The target is a Myb/SANT-like domain-containing protein from Astrocoeniina, and the sequence used here may be a single domain of it. Its binding site is a mostly helical surface, with adjoining loops, that mixes charged and nonpolar side chains.

Target sequence: MAAEKKASNSMYWTKAHDTLLCREVLALEPYKHKKGSNEAGKIWTDIAQSLKNCQQLKFKLKFKQNLSQRTVRERFSLLQTRYKEKEREETRASGISPEQDELNVLLEEIAEREKAAEENREDVNRKKENDKVTAEEM

Starting binder, a 66-residue minibinder: MSRREFLRIYRAAIESAAENSRDPKESLKEVIRYLQRLLERASPEERRRIKRYLVIVKAYLKDLSQ

Co-folded model of the target and the binder:
Amino acid sequence: MAAEKKASNSMYWTKAHDTLLCREVLALEPYKHKKGSNEAGKIWTDIAQSLKNCQQLKFKLKFKQNLSQRTVRERFSLLQTRYKEKEREETRASGISPEQDELNVLLEEIAEREKAAEENREDVNRKKENDKVTAEEM
Amino acid sequence: MSRREFLRIYRAAIESAAENSRDPKESLKEVIRYLQRLLERASPEERRRIKRYLVIVKAYLKDLSQ
């Protein structure tokens, strides 16, 4: 049995766990706020709480009792890193992609939404800087 | 169809199916049919995004159908 089980001691993050995490990220949209902001942190806390209290799990999955904002954020970061590495490899290997896999589709959509949110914040900051300069010159 | 309209459709369908519909499976099927109609007039980029949403909504419907 060539299992991908690692010697993690609390719970294994299975594809089903990862999928539920990404569904919550897409629903609660922590990336609409600047990284490290209080607003983003609150949403990550809400994501961790939602996963701990989820009663709709069709797979009868259980998350750790002490699941923290940090744990869910770090797991999601790992999933994004793996997704970007896989995307790069598939581009080199003539672009064949298993895009019908829900986890990959969720990560792709989240990545696009993150990019759009960052671009919007950059536009707002640029406008604020221009407004400051204009006001100082008057 | 704008990106914001697209996100609105997805979120509304999930929330309606999860919270207030007496027939959440049928509500999701209606969303799927709507998305399939949008494909008929979609640009290539819109088509790619609509297909992504179809995967996500169909997966949620499958979970409700177990």

All structures and effects on binding described here are computed, not measured. The starting binder meets the target through helices 1 and 3. Each round tests one binder mutation against the current lead, the best design up to that point, which is initially the starting binder.

Round 1 tests I56L in helix 3, where the isoleucine packs against target V105 and L106. The binder bearing I56L is predicted to perform like the current lead, and the mutation is not kept. Leucine reaches the same residues, probably because it matches isoleucine in size and hydrophobicity.

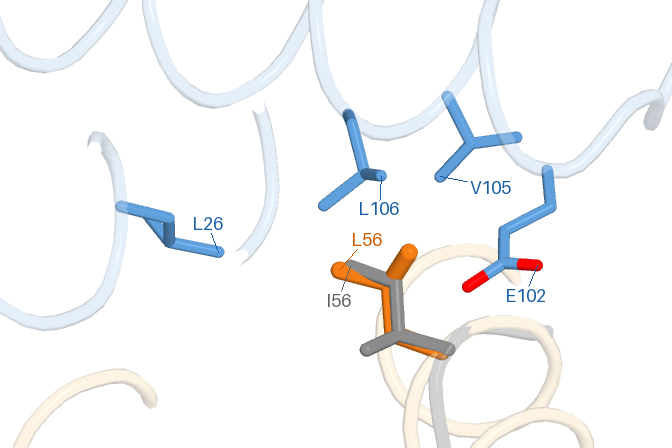
I56L beside target L26, E102, V105 and L106, with the old side chain in gray, the new one in orange and target residues in blue. The close-ups each come from a single predicted structure, whose polar contacts are dashed; the text counts only contacts that most of the models share.

Round 2 tests R3K in helix 1, where the arginine lies against the like-charged target R113. With R3K included, the binder is expected to track the current lead closely, so R3 stays. The lysine makes no lasting target contact, which suggests that the original packing adds little or is offset by repulsion.

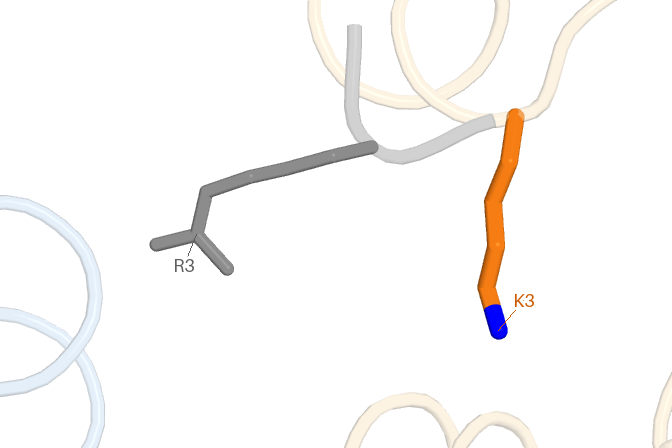
R3K, with the old binder overlaid on the new pose and no target residue near enough to draw.

Round 3 tests Q66S at the binder's C-terminus, where the glutamine has no stable contact with the target. The change is predicted to be neutral for binding and is not adopted. Serine has none either, as befits a position outside the interface.

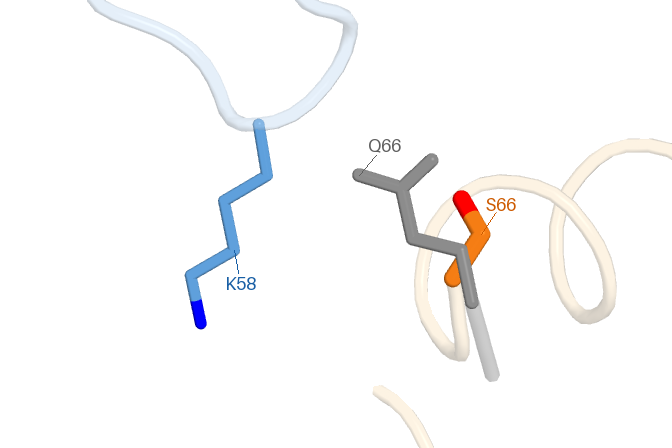
Q66S near target K58.

Round 4 tests V55A in helix 3, where the valine rests on target V105. The variant's predicted binding falls far below that of the current lead, and it is discarded. No reliable bound arrangement emerges. Alanine's lone methyl group is probably too short to cover the nonpolar surface of V105.

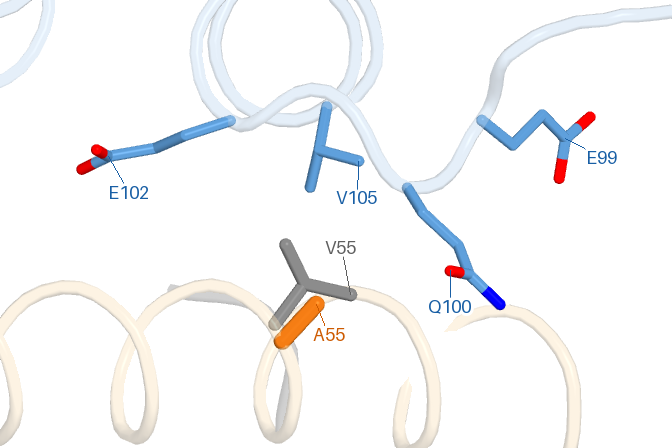
V55A, overlaid on the earlier pose, with target E99, Q100, E102 and V105.

Round 5 tests L7M in helix 1, where the leucine packs against target R113. The binder bearing L7M performs like the current lead in the prediction, so L7 remains. Methionine touches target L26 as well as R113, and binder Y10 gains contact with target A27. Binder D63, however, now lies near the like-charged target E102, and the small shifts may cancel.

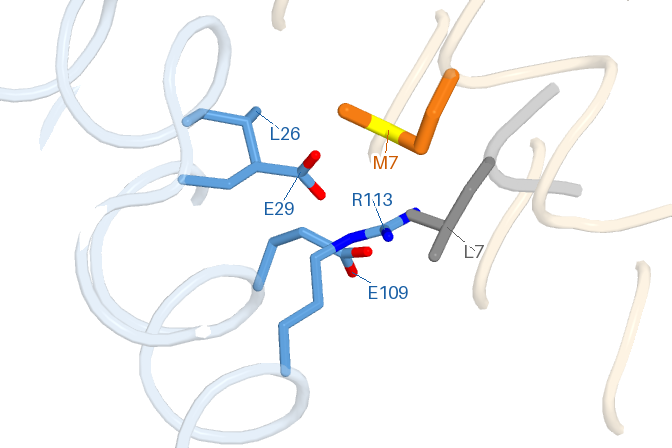
L7M with target L26, E29, E109 and R113.

Round 6 tests D63N in helix 3, where the aspartate forms a salt bridge with target R23. As long as D63N is included, the binder is expected to underperform the current lead by a wide margin, and D63 is retained. The variant cannot be placed on the target with confidence. Asparagine has nearly the shape of aspartate, so the missing negative charge is the likely cause.

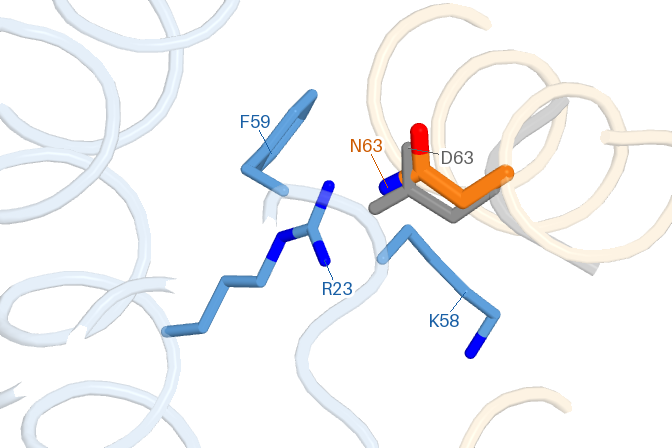
D63N, overlaid on the earlier pose, with target R23, K58 and F59.

Round 7 tests A18K in helix 1, where the alanine makes no consistent target contact. The change is predicted to help binding, and the variant becomes the current lead. K18 forms a salt bridge with target E24, hydrogen-bonds to S50 and packs against Q55. Elsewhere, binder L7 gains packing with target L26 and E29, and binder R3 gains a backbone hydrogen bond with target R113, while binder Y53 loses its hydrogen bond to that residue. The long, positive side chain appears to anchor helix 1 at a polar patch that alanine cannot reach.

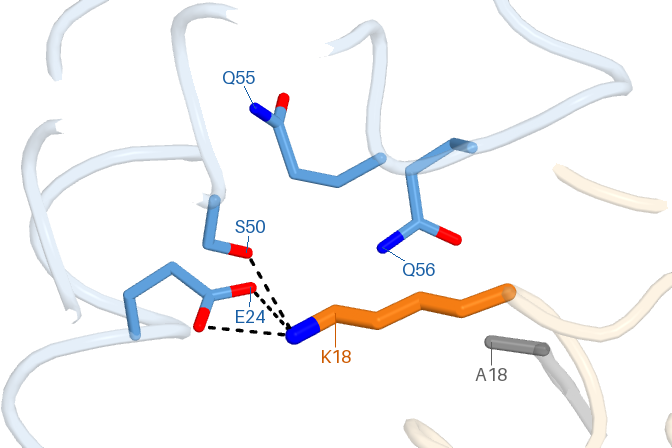
A18K, with the old binder overlaid on the new pose, beside target E24, S50, Q55 and Q56.

Round 8 tests Y10I in helix 1, where the tyrosine lies against target L26 and A27. The variant's computed binding is far poorer than that of the current lead, which stands. Isoleucine holds no target contact, and binder R3 loses its backbone hydrogen bond. Hydrophobicity alone seems insufficient here without the reach of the ring.

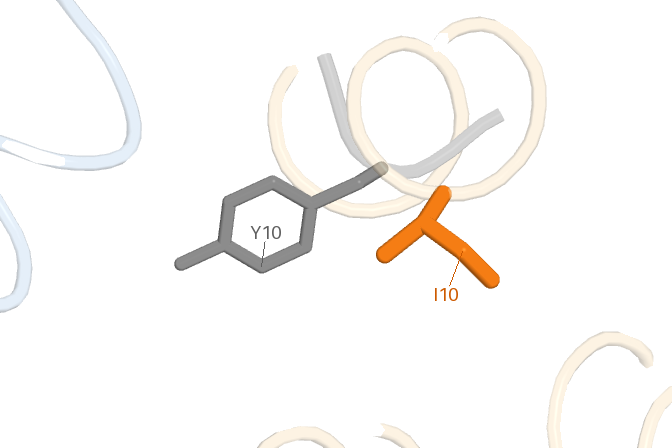
Y10I, with the old binder overlaid on the new pose and no target residue within drawing range.

Round 9 tests I56V, again at the isoleucine that meets target V105 and L106. The binder bearing I56V is predicted to fall far short of the current lead and is set aside. Valine touches the same residues, so the contacts do not explain the loss. Being one carbon smaller than isoleucine or leucine, it may fill the space less well.

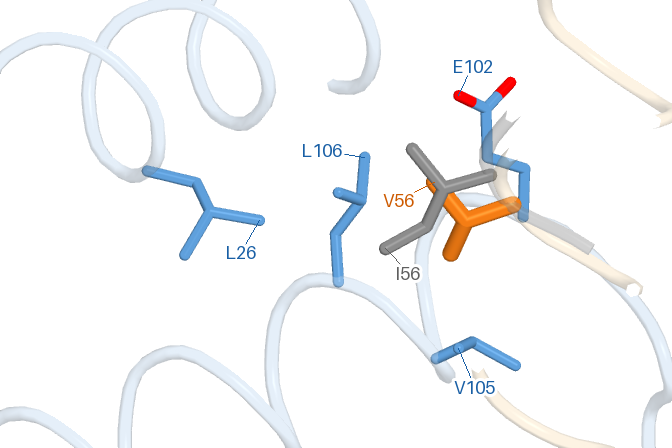
I56V with target L26, E102, V105 and L106.

Round 10 tests D63M. In the current lead, the aspartate pairs with target R23 and also touches target F59. With D63M included, the binder is expected to bind far more weakly, so the mutation is dropped. Its position on the target is uncertain. Methionine might suit F59, but like asparagine it cannot form the salt bridge.

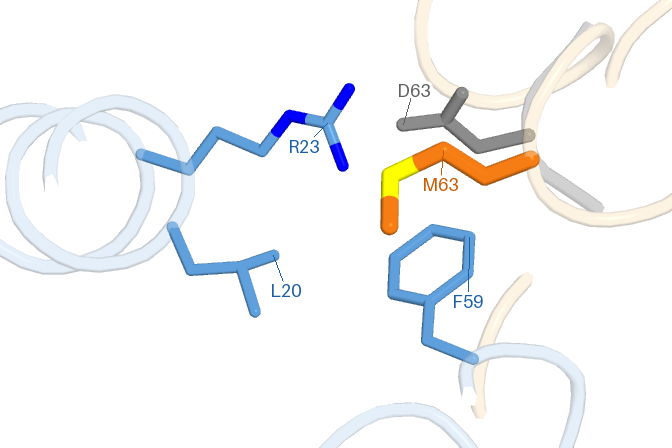
D63M, overlaid on the earlier pose, with target L20, R23 and F59.

Round 11 tests K18Y, replacing the lysine that engages target E24, S50 and Q55. The change is predicted to hurt binding, and K18 stays. The binder shifts, the tyrosine settles against target Q56, and the contacts gained by binder R3 and L7 in round 7 disappear. A new salt bridge from binder R49 to target E109 does not compensate. This suggests that position 18 benefits from charge and flexibility more than from bulk.

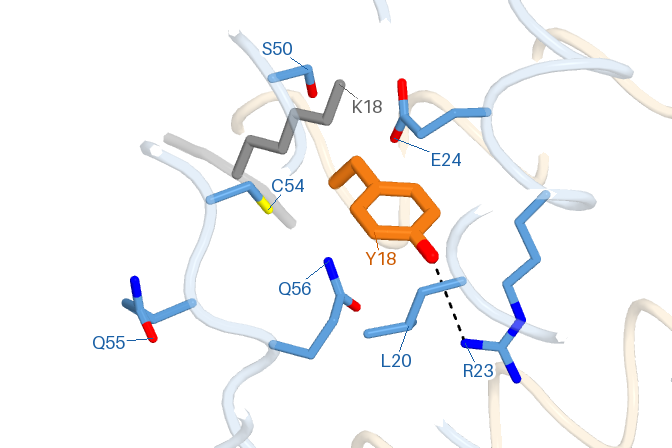
K18Y with target R23, E24, S50, Q55 and Q56 among its neighbors.

Round 12 tests I56R at the binder's contact with target V105 and L106. The variant's modelled binding is much weaker than that of the current lead, and I56 is kept. No dependable pose is found. Although target E109 is nearby, a long, charged side chain probably fits poorly against this nonpolar patch.

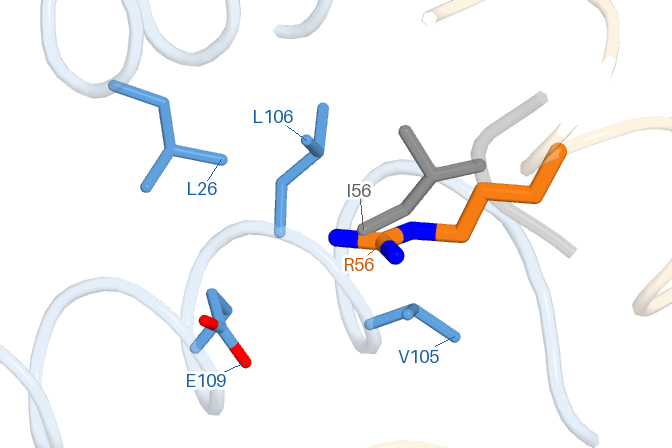
I56R with target L26, V105, L106 and E109.

Round 13 tests I56W, putting a large aromatic residue where isoleucine meets target V105 and L106. The binder bearing I56W is predicted to underperform the current lead severely and is not carried forward. It has no well-defined placement. The indole ring is probably too large for a space that seems to suit only medium-sized aliphatic side chains.

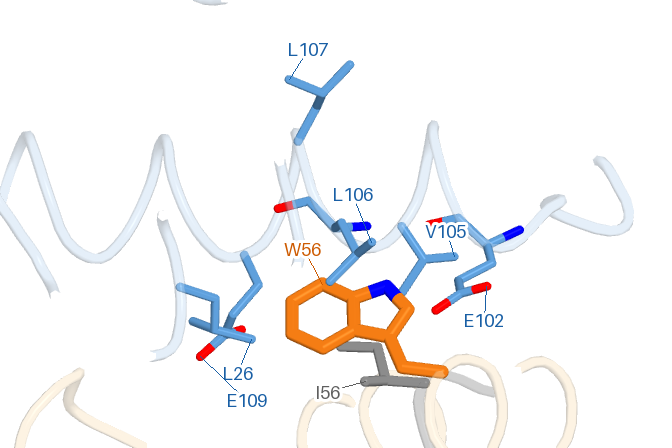
I56W, overlaid on the earlier pose, with target L26, E102, V105, L106, L107 and E109.

Round 14 tests Y60K in helix 3, where the tyrosine packs against target R23 and F59. With Y60K present, the binder is expected to trail the current lead by far, and the lead is unchanged. The modelled complex is unreliable. Losing the ring is a plausible cause, perhaps worsened by a positive charge beside R23.

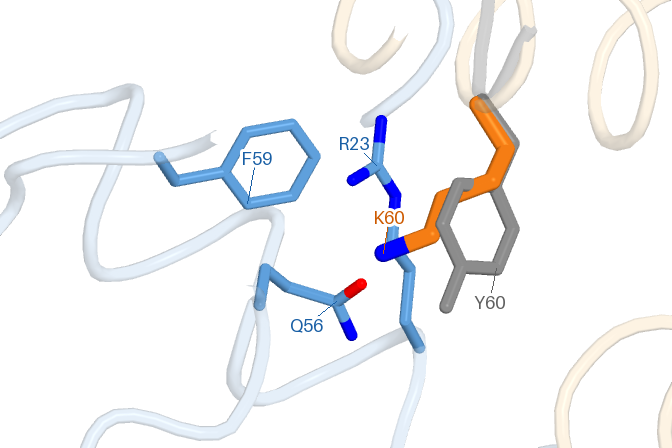
Y60K, overlaid on the earlier pose, with target R23, Q56 and F59.

Round 15 tests V55A, this time in the lead carrying K18, where the valine still rests on target V105. The change is predicted to hurt binding greatly and is rejected. Alanine does touch V105 here, but presumably covers too little of it. The loss thus appears both with and without K18.

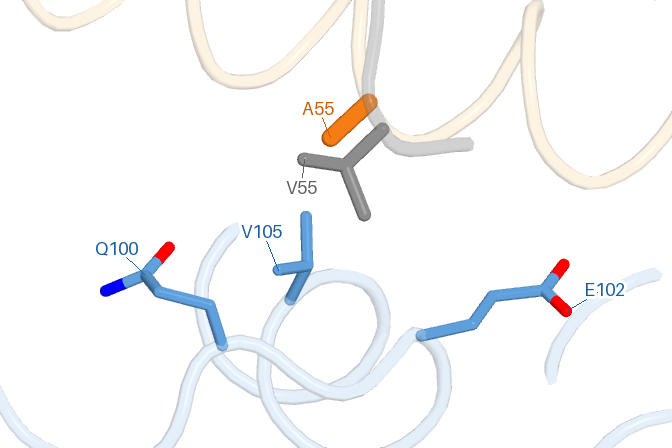
V55A with target Q100, E102 and V105.

Round 16 tests I14E in helix 1, where the isoleucine only grazes target R23, E24 and A27. The variant's predicted binding is weaker than that of the current lead, so I14 remains. The glutamate merely brushes target Q56. Binder K18 loses its salt bridge to target E24, and binder R3 and L7 also lose contacts. The added acid may repel E24 or compete for K18.

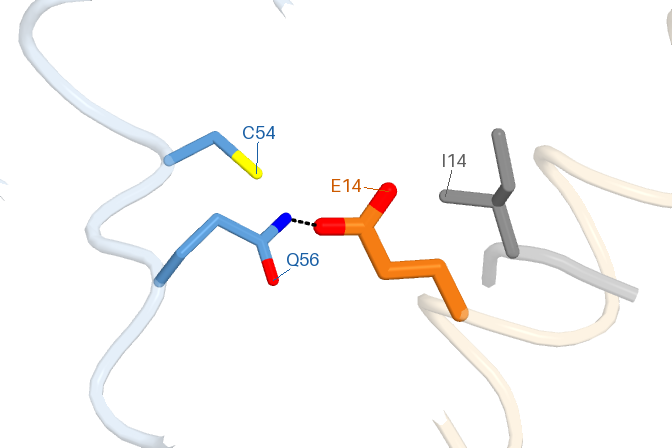
I14E, with the old binder overlaid on the new pose, near target C54 and Q56.

Round 17 tests Y60E, replacing the ring that lies against target R23 and F59. The binder bearing Y60E is predicted to do far worse than the current lead and is discarded. No trustworthy pose results, although glutamate could in principle pair with R23. Since either charge fares badly, the position probably needs an uncharged or aromatic side chain.

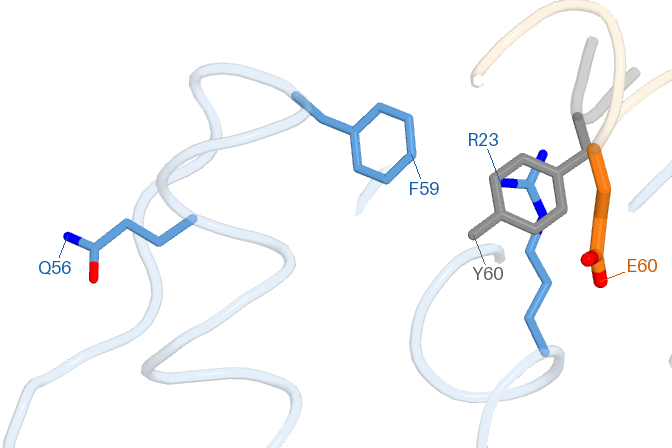
Y60E with target R23, Q56 and F59.

Round 18 tests Y60F, which removes the hydroxyl from the tyrosine beside target R23 and F59. As long as Y60F is included, the binder is expected to outbind the current lead, and this variant takes its place. The phenylalanine makes only light contact with target R23 and Q56, so the contacts do not account for the gain. Possibly the ring is the useful part and the hydroxyl is slightly costly to accommodate.

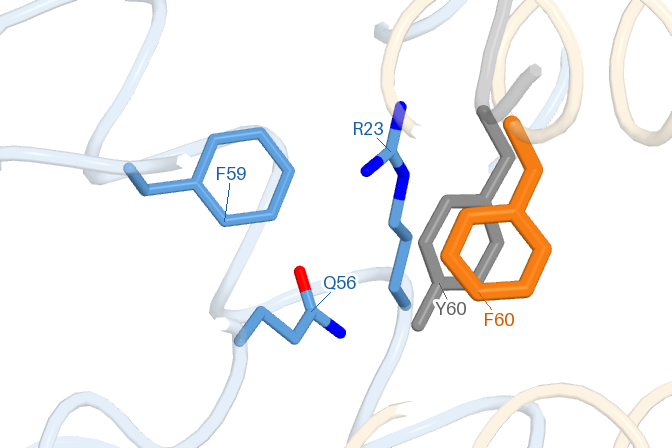
Y60F with target R23, Q56 and F59.

Round 19 tests L38S in helix 2, where the leucine has no persistent target contact. The change is computed to be neutral for binding and is not kept. Serine also stays clear of the target, consistent with helix 2 lying outside the interface.

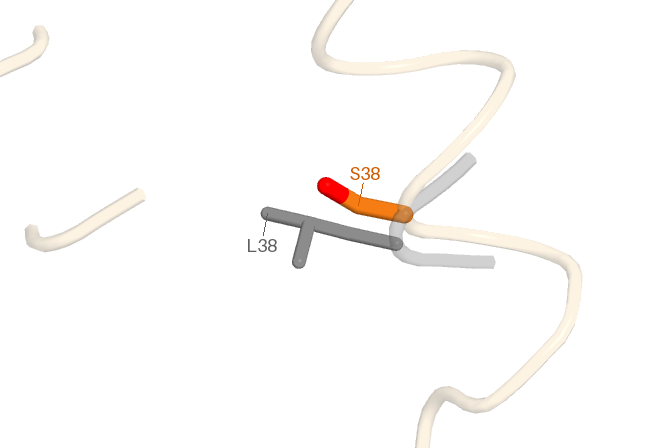
L38S, with no target residue close enough to draw.

The best design overall carries A18K and Y60F. It is predicted to bind far better than the starting binder, and its interface is modelled with confidence.

Final sequence: MSRREFLRIYRAAIESAKENSRDPKESLKEVIRYLQRLLERASPEERRRIKRYLVIVKAFLKDLSQ

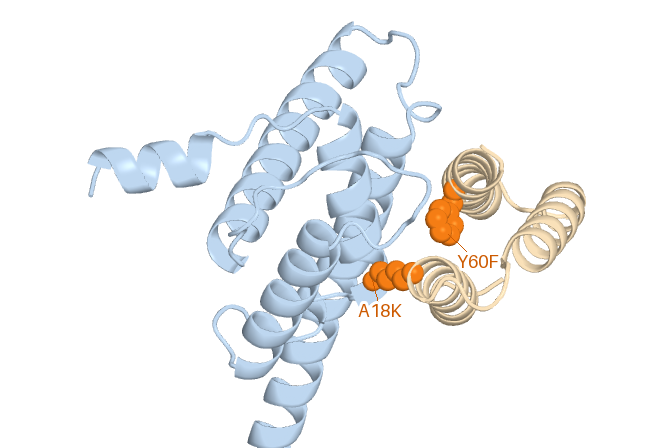
The final complex, with the target in pale blue, the binder in pale orange and the side chains that differ from the start as orange spheres.

The predictions favor a binder that covers this target's nonpolar patches closely and pairs with the charges around them. On helix 3, they favor valine over alanine at position 55, against target V105, and isoleucine or leucine at 56, against V105 and L106. Position 60 does best with an aromatic ring, preferably phenylalanine, and position 63 with an aspartate facing target R23. On helix 1, they favor tyrosine at 10 against target L26, isoleucine at 14 beside R23, and lysine at 18 to reach E24, S50 and Q55. Binder R11, R52 and Y53 also engage target glutamates in the final model, though no round tests them.

The mutations tried at binder positions 3, 7, 38 and 66 make little predicted difference. The predictions argue against shortening the side chain at 10, 55 or 56, placing a bulky or charged residue at 56, and introducing an acid at 14 or either charge at 60. They also disfavor removing the charge at 18 or 63.